The target was the uncharacterized protein PAE1111 from Pyrobaculum aerophilum, or possibly one domain of it: MEFSVGGVEVVLMRGDITEVEADAIVNAANSYLEHGGGVAGAIVRKGGQVIQEESREWVRKHGPVPVGDVAVTSAGRLKAKYVIHAVGPRCGVEPIEKLAEAVKNALLKAEELGLVSIALPAISTGIFGCPYDAAAEQMATAIREVAPALRSIRRILVVLYGEEAYQKFLEVFKKHLPGGRL

The starting binder was a nanobody of 120 residues: QVQLVESGGGMVQPGGSLRLSCAASGFTFSLNGMSWVRRAPGKGPEWVSTIGSSGSSTSYADSVKGRFTISRDNAKNTLYLQMNSLKPEDTALYYCATKTVIGGELTDHWGQGTQVTVSS

The predicted pose of the binder on its target:
């Protein structure tokens, strides 16, 4: 499913984000950048330990990444230049609006790096406990608000592993983004 | 050019207070998280506190929790550290720090620091 937002192509797709080719791949990270399981664990397994080593150095220098913010590492063996580690909220603990903030900051960081494409997973939906429809609403809001200001980023891939996640995101994205096309 | 200029340091007795400021320029301040880092005599750098780009998320090293408050004013491009109940072990050179994009590259930046001395 494809959308056009402020001249930026937004592609909603099923797949494994660790196999996608993009200038940046976004990780659904925790504040300590300890990539043990889920998307984060897969990124380190496929991309290599350099991603985890650089993550530890970031936290050693700058402390835990605040909820709603991002950190950047190299991408190791992934088909990307960078991994952008986005820290979304834990639903029931932090405000859900921090999810949109994390996505906005990931998009703007990729823009500052001069990148052309970025791939996003569902943020905060694993052990962070956000329902797919709530996460999709926040991510759609962030894309709608930021995409018109993007000049380097031309393509945003939203990569969902499972069919349930894909269908929930599709339903929400059709409501919140202009001119959805199959 | 990224510039980070710390001020507000000085000499204070134990239990006293100081407010540090960091004036930032040469990058988009409101898009970057900011940190305070300190270096005590004879020791390596120690992370003190971090604030998110919006100012709403904060974290602190255990050694300063409850005594220090980080804040920022994005309209003035300024970072702050309110330090209360100061102890001799807080004596250090205090730096503000960030990791930001300059010329398409992500790089670490910190200022020259402001000295805080806590002694009788």
């Amino acid at each position: 499913m494809e959308f056009s937002v402020g001249g930026v192509e937004v592609v909603l797709m099923r797949g494994d984000i660790t196999e996608v080719e993009a200038d940046a791949i976004v990780n659904a990270a925790n504040s300590y950048l300890e990539h043990g399981g889920g998307v984060a664990g897969a990124i380190v397994r496929k991309g290599g330990q350099v991603i985890q080593e650089e993550s530890r150095e970031w936290v050693r220098k700058h402390g835990p990444v605040p909820v709603g913010d991002v950190a950047v590492t190299s991408a190791g063996r992934l088909k990307a230049k960078y991994v952008i580690h986005a820290v979304g909220p834990r639903c029931g603990v932090e405000p859900i609006e921090k999810l949109a903030e994390a996505v906005k900051n990931a998009l703007l960081k990729a823009e500052e790096l001069g990148l052309v494409s970025i791939a996003l997973p569902a943020i905060s939906t694993g052990i962070f406990g956000c329902p797919y429809d709530a996460a999709a609403e926040q991510m759609a809001t962030a894309i709608r608000e930021v995409a018109p200001a993007l000049r380097s980023i031309r393509r945003i891939l939203v990569v969902l592993y499972g069919e349930e996640a894909y269908q929930k995101f599709l339903e929400v994205f059709k409501k919140h983004l202009p001119g959805g096309r199959l | 050019q990224v510039q980070l200029v710390e001020s507000g340091g000085g000499m204070v007795q134990p239990g006293g207070s100081l407010r540090l400021s960091c004036a930032a320029s040469g990058f988009t301040f409101s898009l970057n998280g900011m940190s305070w880092v300190r270096r005590a005599p004879g020791k390596g750098p120690e992370w003190v506190s971090t604030i998110g780009s919006s100012g709403s998320s904060t974290s602190y090293a255990d050694s300063v929790k409850g005594r220090f408050t980080i804040s920022r004013d994005n309209a003035k491009n300024t970072l702050y550290l309110q330090m209360n109940s100061l102890k001799p072990e807080d004596t250090a050179l205090y730096y503000c720090a960030t990791k930001t994009v300059i010329g398409g590259e992500l790089t670490d930046h910190w200022g020259q620091g402001t000295q805080v001395t806590v002694s009788s």

We'll number residues sequentially along each chain, without an antibody scheme. Every structure and binding outcome here was computed, with no affinity measurement behind it.

Let's look at the site. On the target, a helix carrying Trp58, Lys61 and His62 ran into a loop around Pro66, then a strand with Asp69 and Val72. Alongside lay a helical stretch from Lys98 to Leu113, rich in charged side chains. The nanobody's CDR2 met the loop and nearby polar groups, while CDR1 reached target His62 and Lys109, and CDR3 spanned from target Trp58 to Leu113. Each mutant was built on the best design so far, which we'll call the reference, and compared with it.

We began with p.Leu106Ser in CDR3, and computed binding went down sharply. The leucine had rested against target Val72, whereas serine only grazed target Leu113. Binder Lys99 also lost its packing against target Trp58. A small polar side chain was probably a poor cover for this hydrophobic patch.

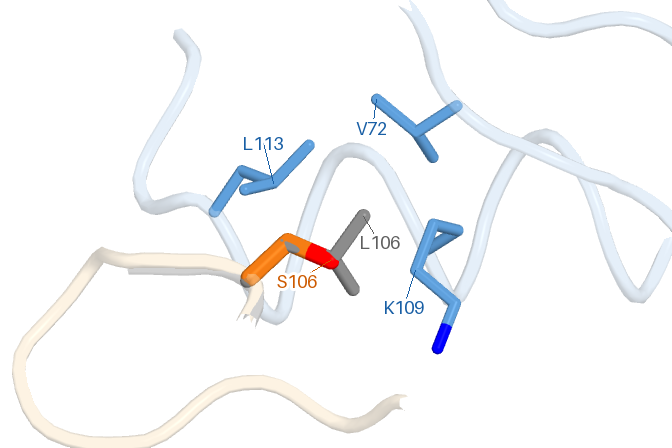
Here is p.Leu106Ser, with the old side chain in gray, the new one in orange, and target Val72, Lys109 and Leu113 in blue. In every panel, a dashed line is a polar contact in that particular model; the description keeps to bonds found in a majority of the models.

In CDR1, p.Thr28Trp was predicted to weaken binding. Threonine had hardly reached target Glu112, and tryptophan now lay against it. That added contact did not explain the loss, but it showed that touching more of the target need not help.

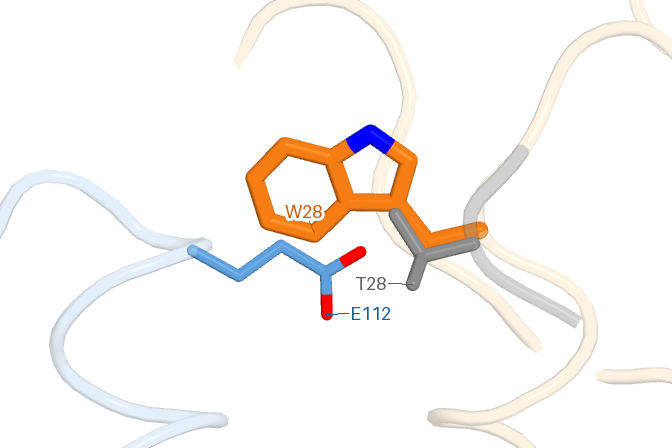
This is p.Thr28Trp beside target Glu112.

Next came p.Thr50Ser in CDR2, which the calculation strongly disfavored. Threonine had hydrogen-bonded to the backbone of target His62 and packed against target Pro66. With serine, the complex could not be modelled reliably. Since serine kept the hydroxyl, we might infer that threonine's methyl group mattered, for packing or for orienting that hydroxyl.

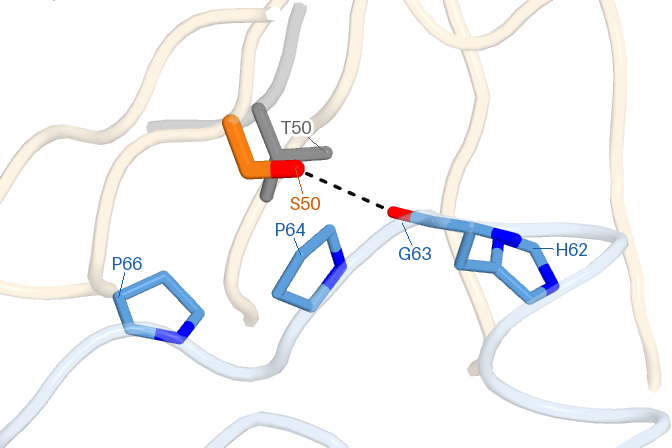
We see p.Thr50Ser with target His62, Gly63, Pro64 and Pro66.

At the same position, p.Thr50Glu was predicted to be very damaging. Again there was no trustworthy pose from which to read new contacts. Glutamate was longer and charged, and lacked the hydroxyl, so the two mutants together suggested a need for threonine's particular shape and chemistry. The starting design remained the reference.

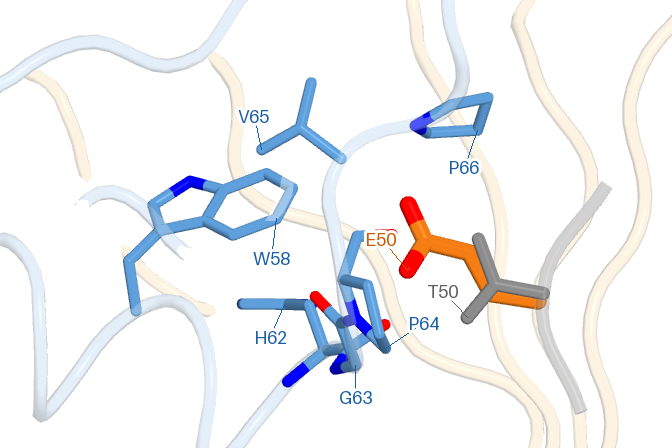
This view places p.Thr50Glu near target Trp58, His62 and Pro66.

With the double mutant p.Gly33Tyr/p.Lys99Phe, computed binding went up. Binder Gly33 had only brushed target Asp69. Tyrosine hydrogen-bonded to target Trp58 and packed against it, along with target Val65, Pro66 and Asp69. In CDR3, phenylalanine kept the lysine's contacts with target Trp58 and His62 and added Lys61, while binder Ser35 gained packing against that histidine. Filling empty space may have helped, as may removing a positive charge near target Lys61, but neither mutation was tested alone. Both entered the new reference.

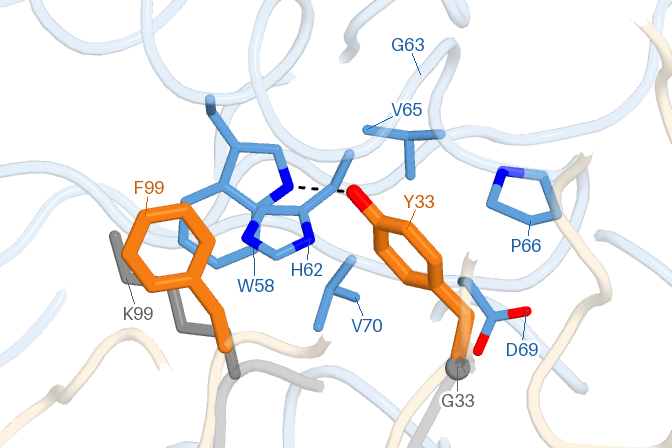
Here p.Gly33Tyr/p.Lys99Phe appears among target Trp58, His62, Val65, Pro66 and Asp69.

From there, p.Tyr33Trp/p.Val101Phe made predicted binding weaker. Tryptophan retained the tyrosine's packing and added target His62, but traded the hydrogen bond to target Trp58 for one to the backbone of target Val70. Valine had contacted target Glu112 and Leu113, whereas phenylalanine met Val72, Tyr82 and Leu113. Binder Asn32 lost its bond to target Lys109, and the contacts of binder Ser35 shifted. The larger rings may together have unsettled their neighbors.

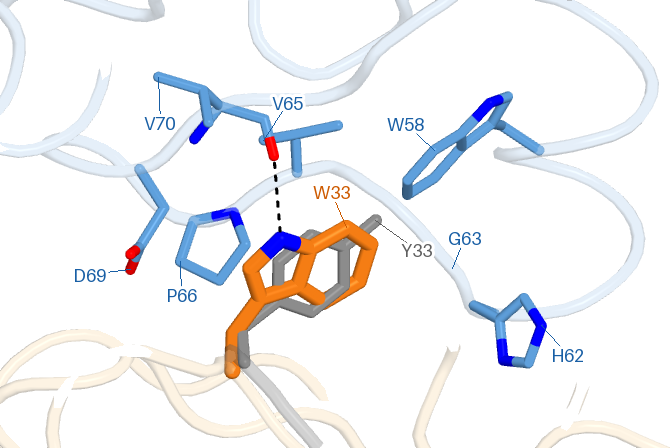
The p.Tyr33Trp mutation is shown with target Trp58, His62, Pro66 and Val70.

Back in CDR2, p.Thr50Tyr was expected to hurt badly. No dependable model emerged to show what replaced threonine's contacts with target His62 and Pro66. A smaller, a charged and an aromatic residue had now all fared poorly, which pointed to a closely fitted position.

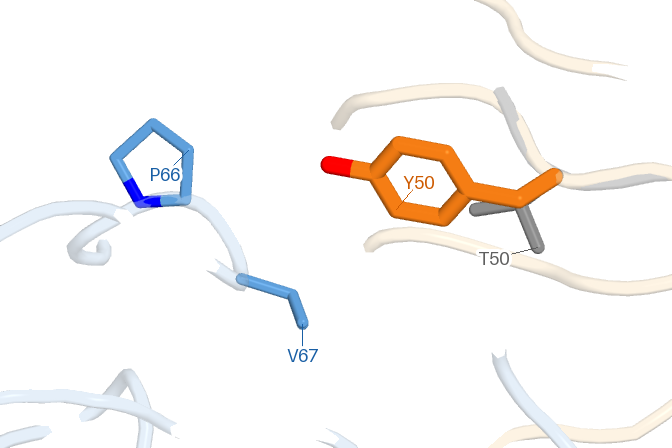
For p.Thr50Tyr, the old binder is laid onto the new pose, beside target Pro66 and Val67.

Two residues along, p.Gly52Phe sent computed binding far down. Glycine had sat just within reach of target Pro66 and Asp69, and with phenylalanine the nanobody's placement became uncertain. There was probably no room for a ring, even though the glycine had made so little contact.

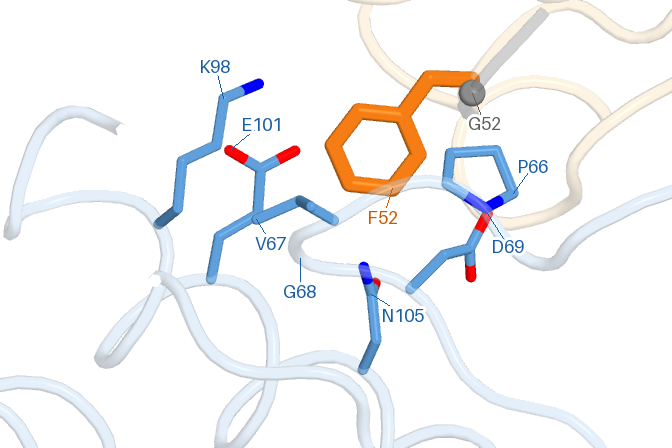
This is p.Gly52Phe with target residues including Pro66, Asp69, Lys98 and Asn105.

The CDR1 mutation p.Asn32Asp was predicted to be slightly advantageous. A hydrogen bond to target Lys109 became a salt bridge, and binder Leu31 picked up packing against target Glu112. However, the new carboxylate also lay near that glutamate, and repulsion may have limited the gain. Asp32 was carried into the reference.

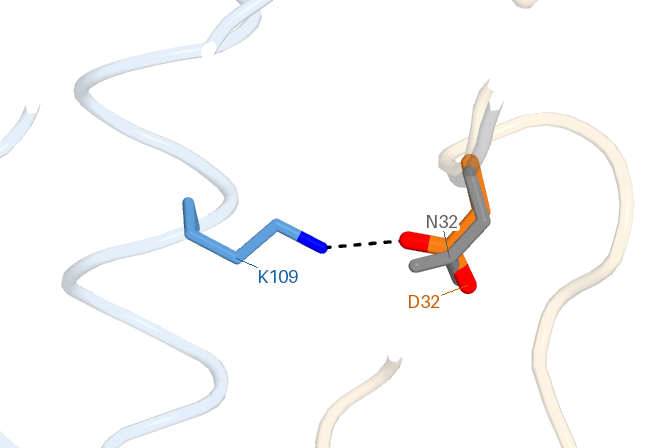
We see p.Asn32Asp next to target Lys109.

With p.Val101Ile in CDR3, predicted binding was much weaker. Isoleucine kept valine's contacts with target Glu112 and Leu113 and added Lys109. Elsewhere, binder Leu31 lost its packing against target Leu108, as did binder Ser35 against target His62. The extra carbon may have nudged the interface, though these changes hardly accounted for so large a drop.

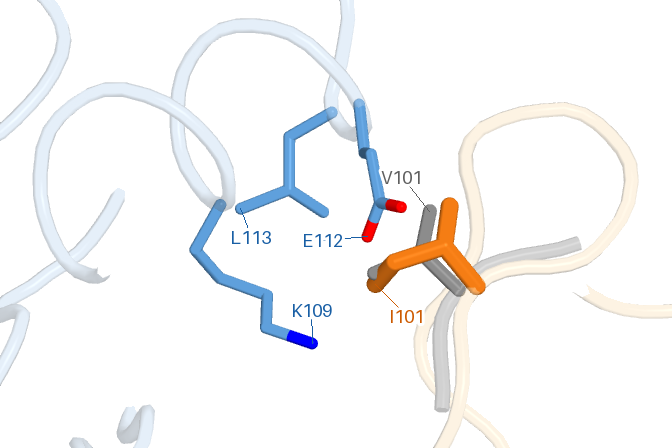
Here p.Val101Ile faces target Lys109, Glu112 and Leu113.

Then came p.Ser54Arg in CDR2, which was probably disfavored by the calculation. Serine had hydrogen-bonded to target Glu101. Arginine lay against that glutamate and bonded to target Asn105 instead. You might have expected a salt bridge from the opposite charges, but none appeared, and the serine stayed.

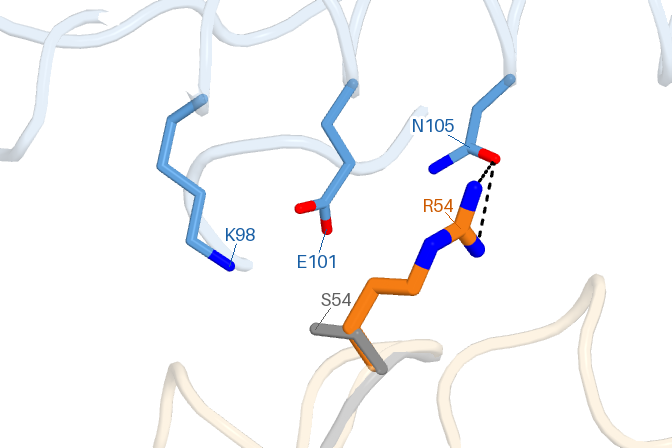
This view shows p.Ser54Arg with target Lys98, Glu101 and Asn105.

The mutation p.Tyr33Ile left computed binding about the same. Isoleucine still packed against target Trp58, Pro66 and Asp69, without tyrosine's hydrogen bond or its contact with target Val65. Binder Leu106 gained target Tyr82 and Leu113, while binder Ser35 and Phe99 lost packing against target His62. The tyrosine's hydrogen bond thus seemed dispensable, although the reference kept Tyr33.

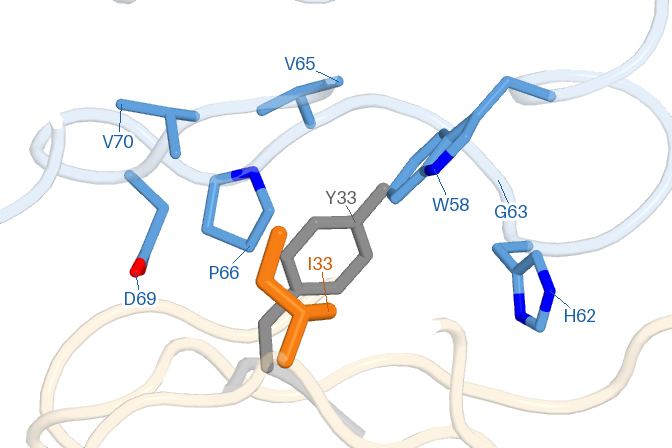
Here is p.Tyr33Ile among target Trp58, Val65, Pro66 and Asp69.

The pair p.Ser53His/p.Val101Ile was predicted to be highly damaging. Histidine preserved serine's hydrogen bonds to target Asp69 and added others to target Glu101 and Asn105. Isoleucine, like valine, contacted target Glu112 and Leu113, while binder Leu31 and Ser35 lost some packing. Because p.Val101Ile had already fared very poorly alone, it could have caused this drop, leaving the histidine's own effect unknown.

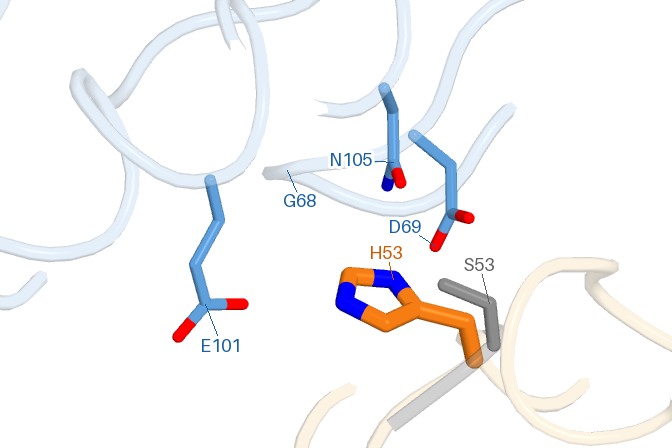
The p.Ser53His mutation appears with target Gly68, Asp69, Glu101 and Asn105.

In CDR1, p.Ser35Thr was predicted to be tolerated, with no clear change. Both side chains packed against target His62 and hydrogen-bonded to its backbone, so the shared hydroxyl plausibly did the same job. Binder Tyr33 shifted its packing from target Trp58 to His62, and binder Trp47 and Phe99 stopped packing against that histidine. Serine was retained.

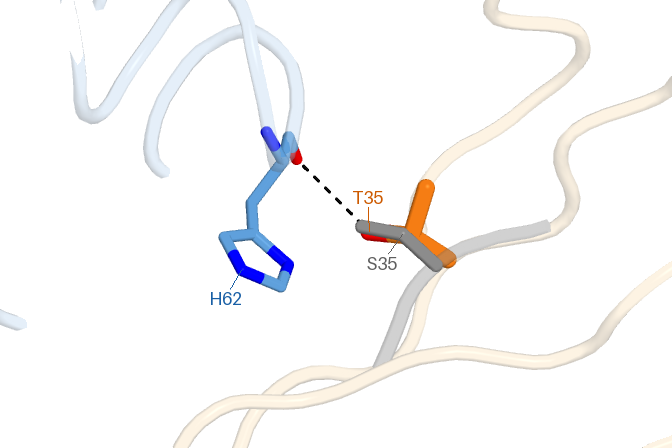
This is p.Ser35Thr beside target His62.

For p.Val101Asn/p.Gly104Lys, both in CDR3, computed binding fell steeply. Asparagine took over valine's contacts with target Glu112 and Leu113. Glycine had only skimmed the surface, whereas lysine rested on target Leu113 and Gly114. Binder Leu31 lost its hold on target Leu108 and Glu112. A polar amide against leucine may have been costly, but the two mutations' effects could not be separated.

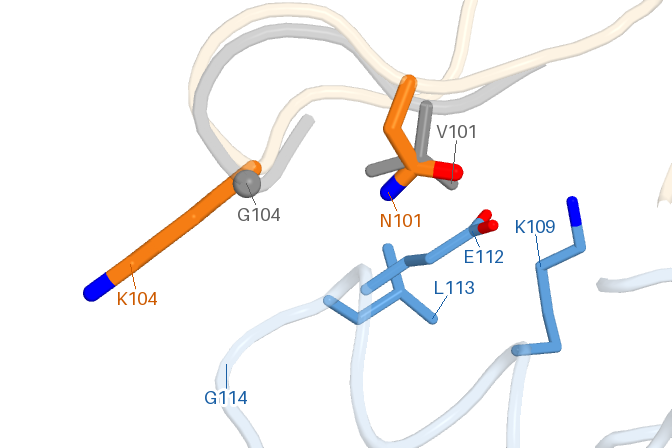
We see p.Val101Asn/p.Gly104Lys with target Lys109, Glu112, Leu113 and Gly114.

With p.Leu31Arg in CDR1, predicted binding was stronger. Leucine had packed against target Leu108 and Glu112. Arginine kept the first contact and formed a salt bridge with the glutamate. Its long hydrocarbon stem and charged tip apparently suited a spot where a hydrophobic residue adjoined an acidic one. This mutant became the reference.

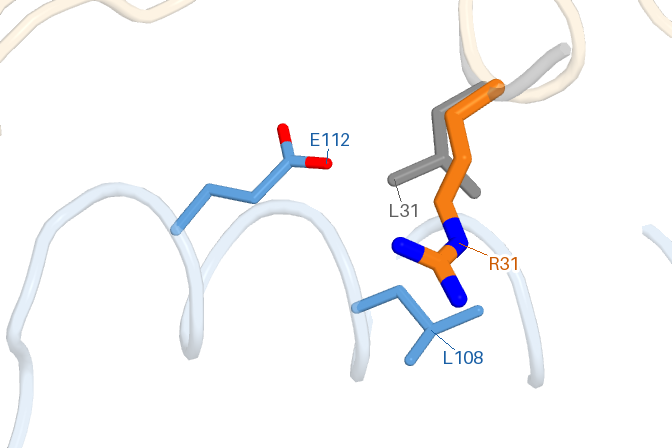
Here p.Leu31Arg is drawn with target Leu108 and Glu112.

In CDR2, p.Ile51Tyr was heavily disfavored by the calculation. Isoleucine had scarcely touched target Pro66, and tyrosine found no consistent partner on the target. Binder Ser53 and Ser57 gained hydrogen bonds, but binder Arg31 lost target Leu108, binder Tyr33 shifted its packing, and binder Trp47 lost its bond to the backbone of target His62. The effect was presumably indirect, perhaps through the way this residue supported its own loop, and the mutation was dropped.

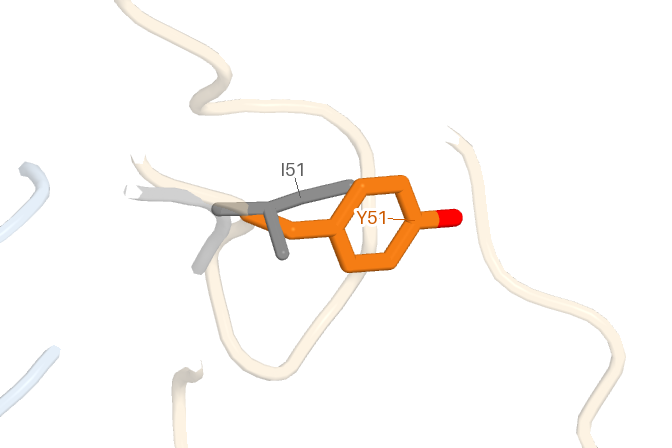
This shows p.Ile51Tyr, with no target residue near enough to draw.

So the best design overall carried p.Leu31Arg/p.Asn32Asp/p.Gly33Tyr/p.Lys99Phe. Its predicted binding was far stronger than that of the starting nanobody, and its interface was modelled with confidence.

Its sequence was: QVQLVESGGGMVQPGGSLRLSCAASGFTFSRDYMSWVRRAPGKGPEWVSTIGSSGSSTSYADSVKGRFTISRDNAKNTLYLQMNSLKPEDTALYYCATFTVIGGELTDHWGQGTQVTVSS

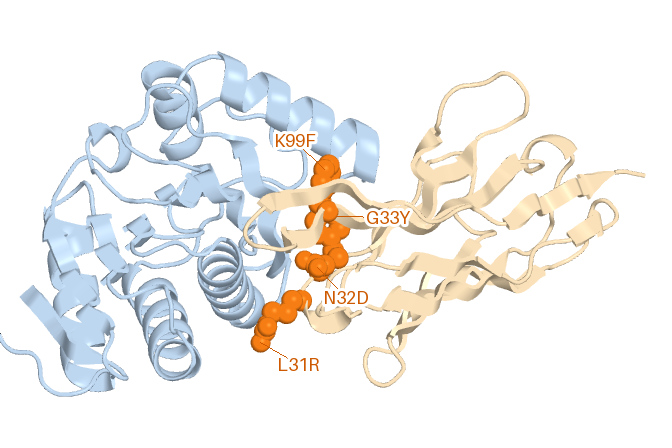
The whole complex has the target in pale blue, the binder in pale orange, and side chains that differ from the start as orange spheres.

What, then, did this target want from a binder? Along its charged helix, the predictions favored complementary side chains: binder Arg31 against target Leu108 and Glu112 and, more modestly, binder Asp32 against target Lys109. Around target Trp58, His62 and Pro66, they favored hydrophobic coverage from binder Tyr33 and Phe99 as a pair, with isoleucine serving about equally well at 33.

They also favored keeping binder Thr50 against target His62 and Pro66, binder Val101 against target Leu113, and binder Leu106 over target Val72. Either serine or threonine suited binder position 35. The CDR2 serines supplied hydrogen bonds, and binder Trp47 and Asp108 engaged target His62, though those two were never varied.

The calculations argued against bulky rings at binder positions 28, 51 and 52, every replacement tried at 50, serine at 106, even isoleucine at 101, and probably arginine at 54. Several disfavored mutants added contacts at the mutated residue while their neighbors lost some, so the predictions favored side chains that matched the local surface and left the surrounding contacts intact.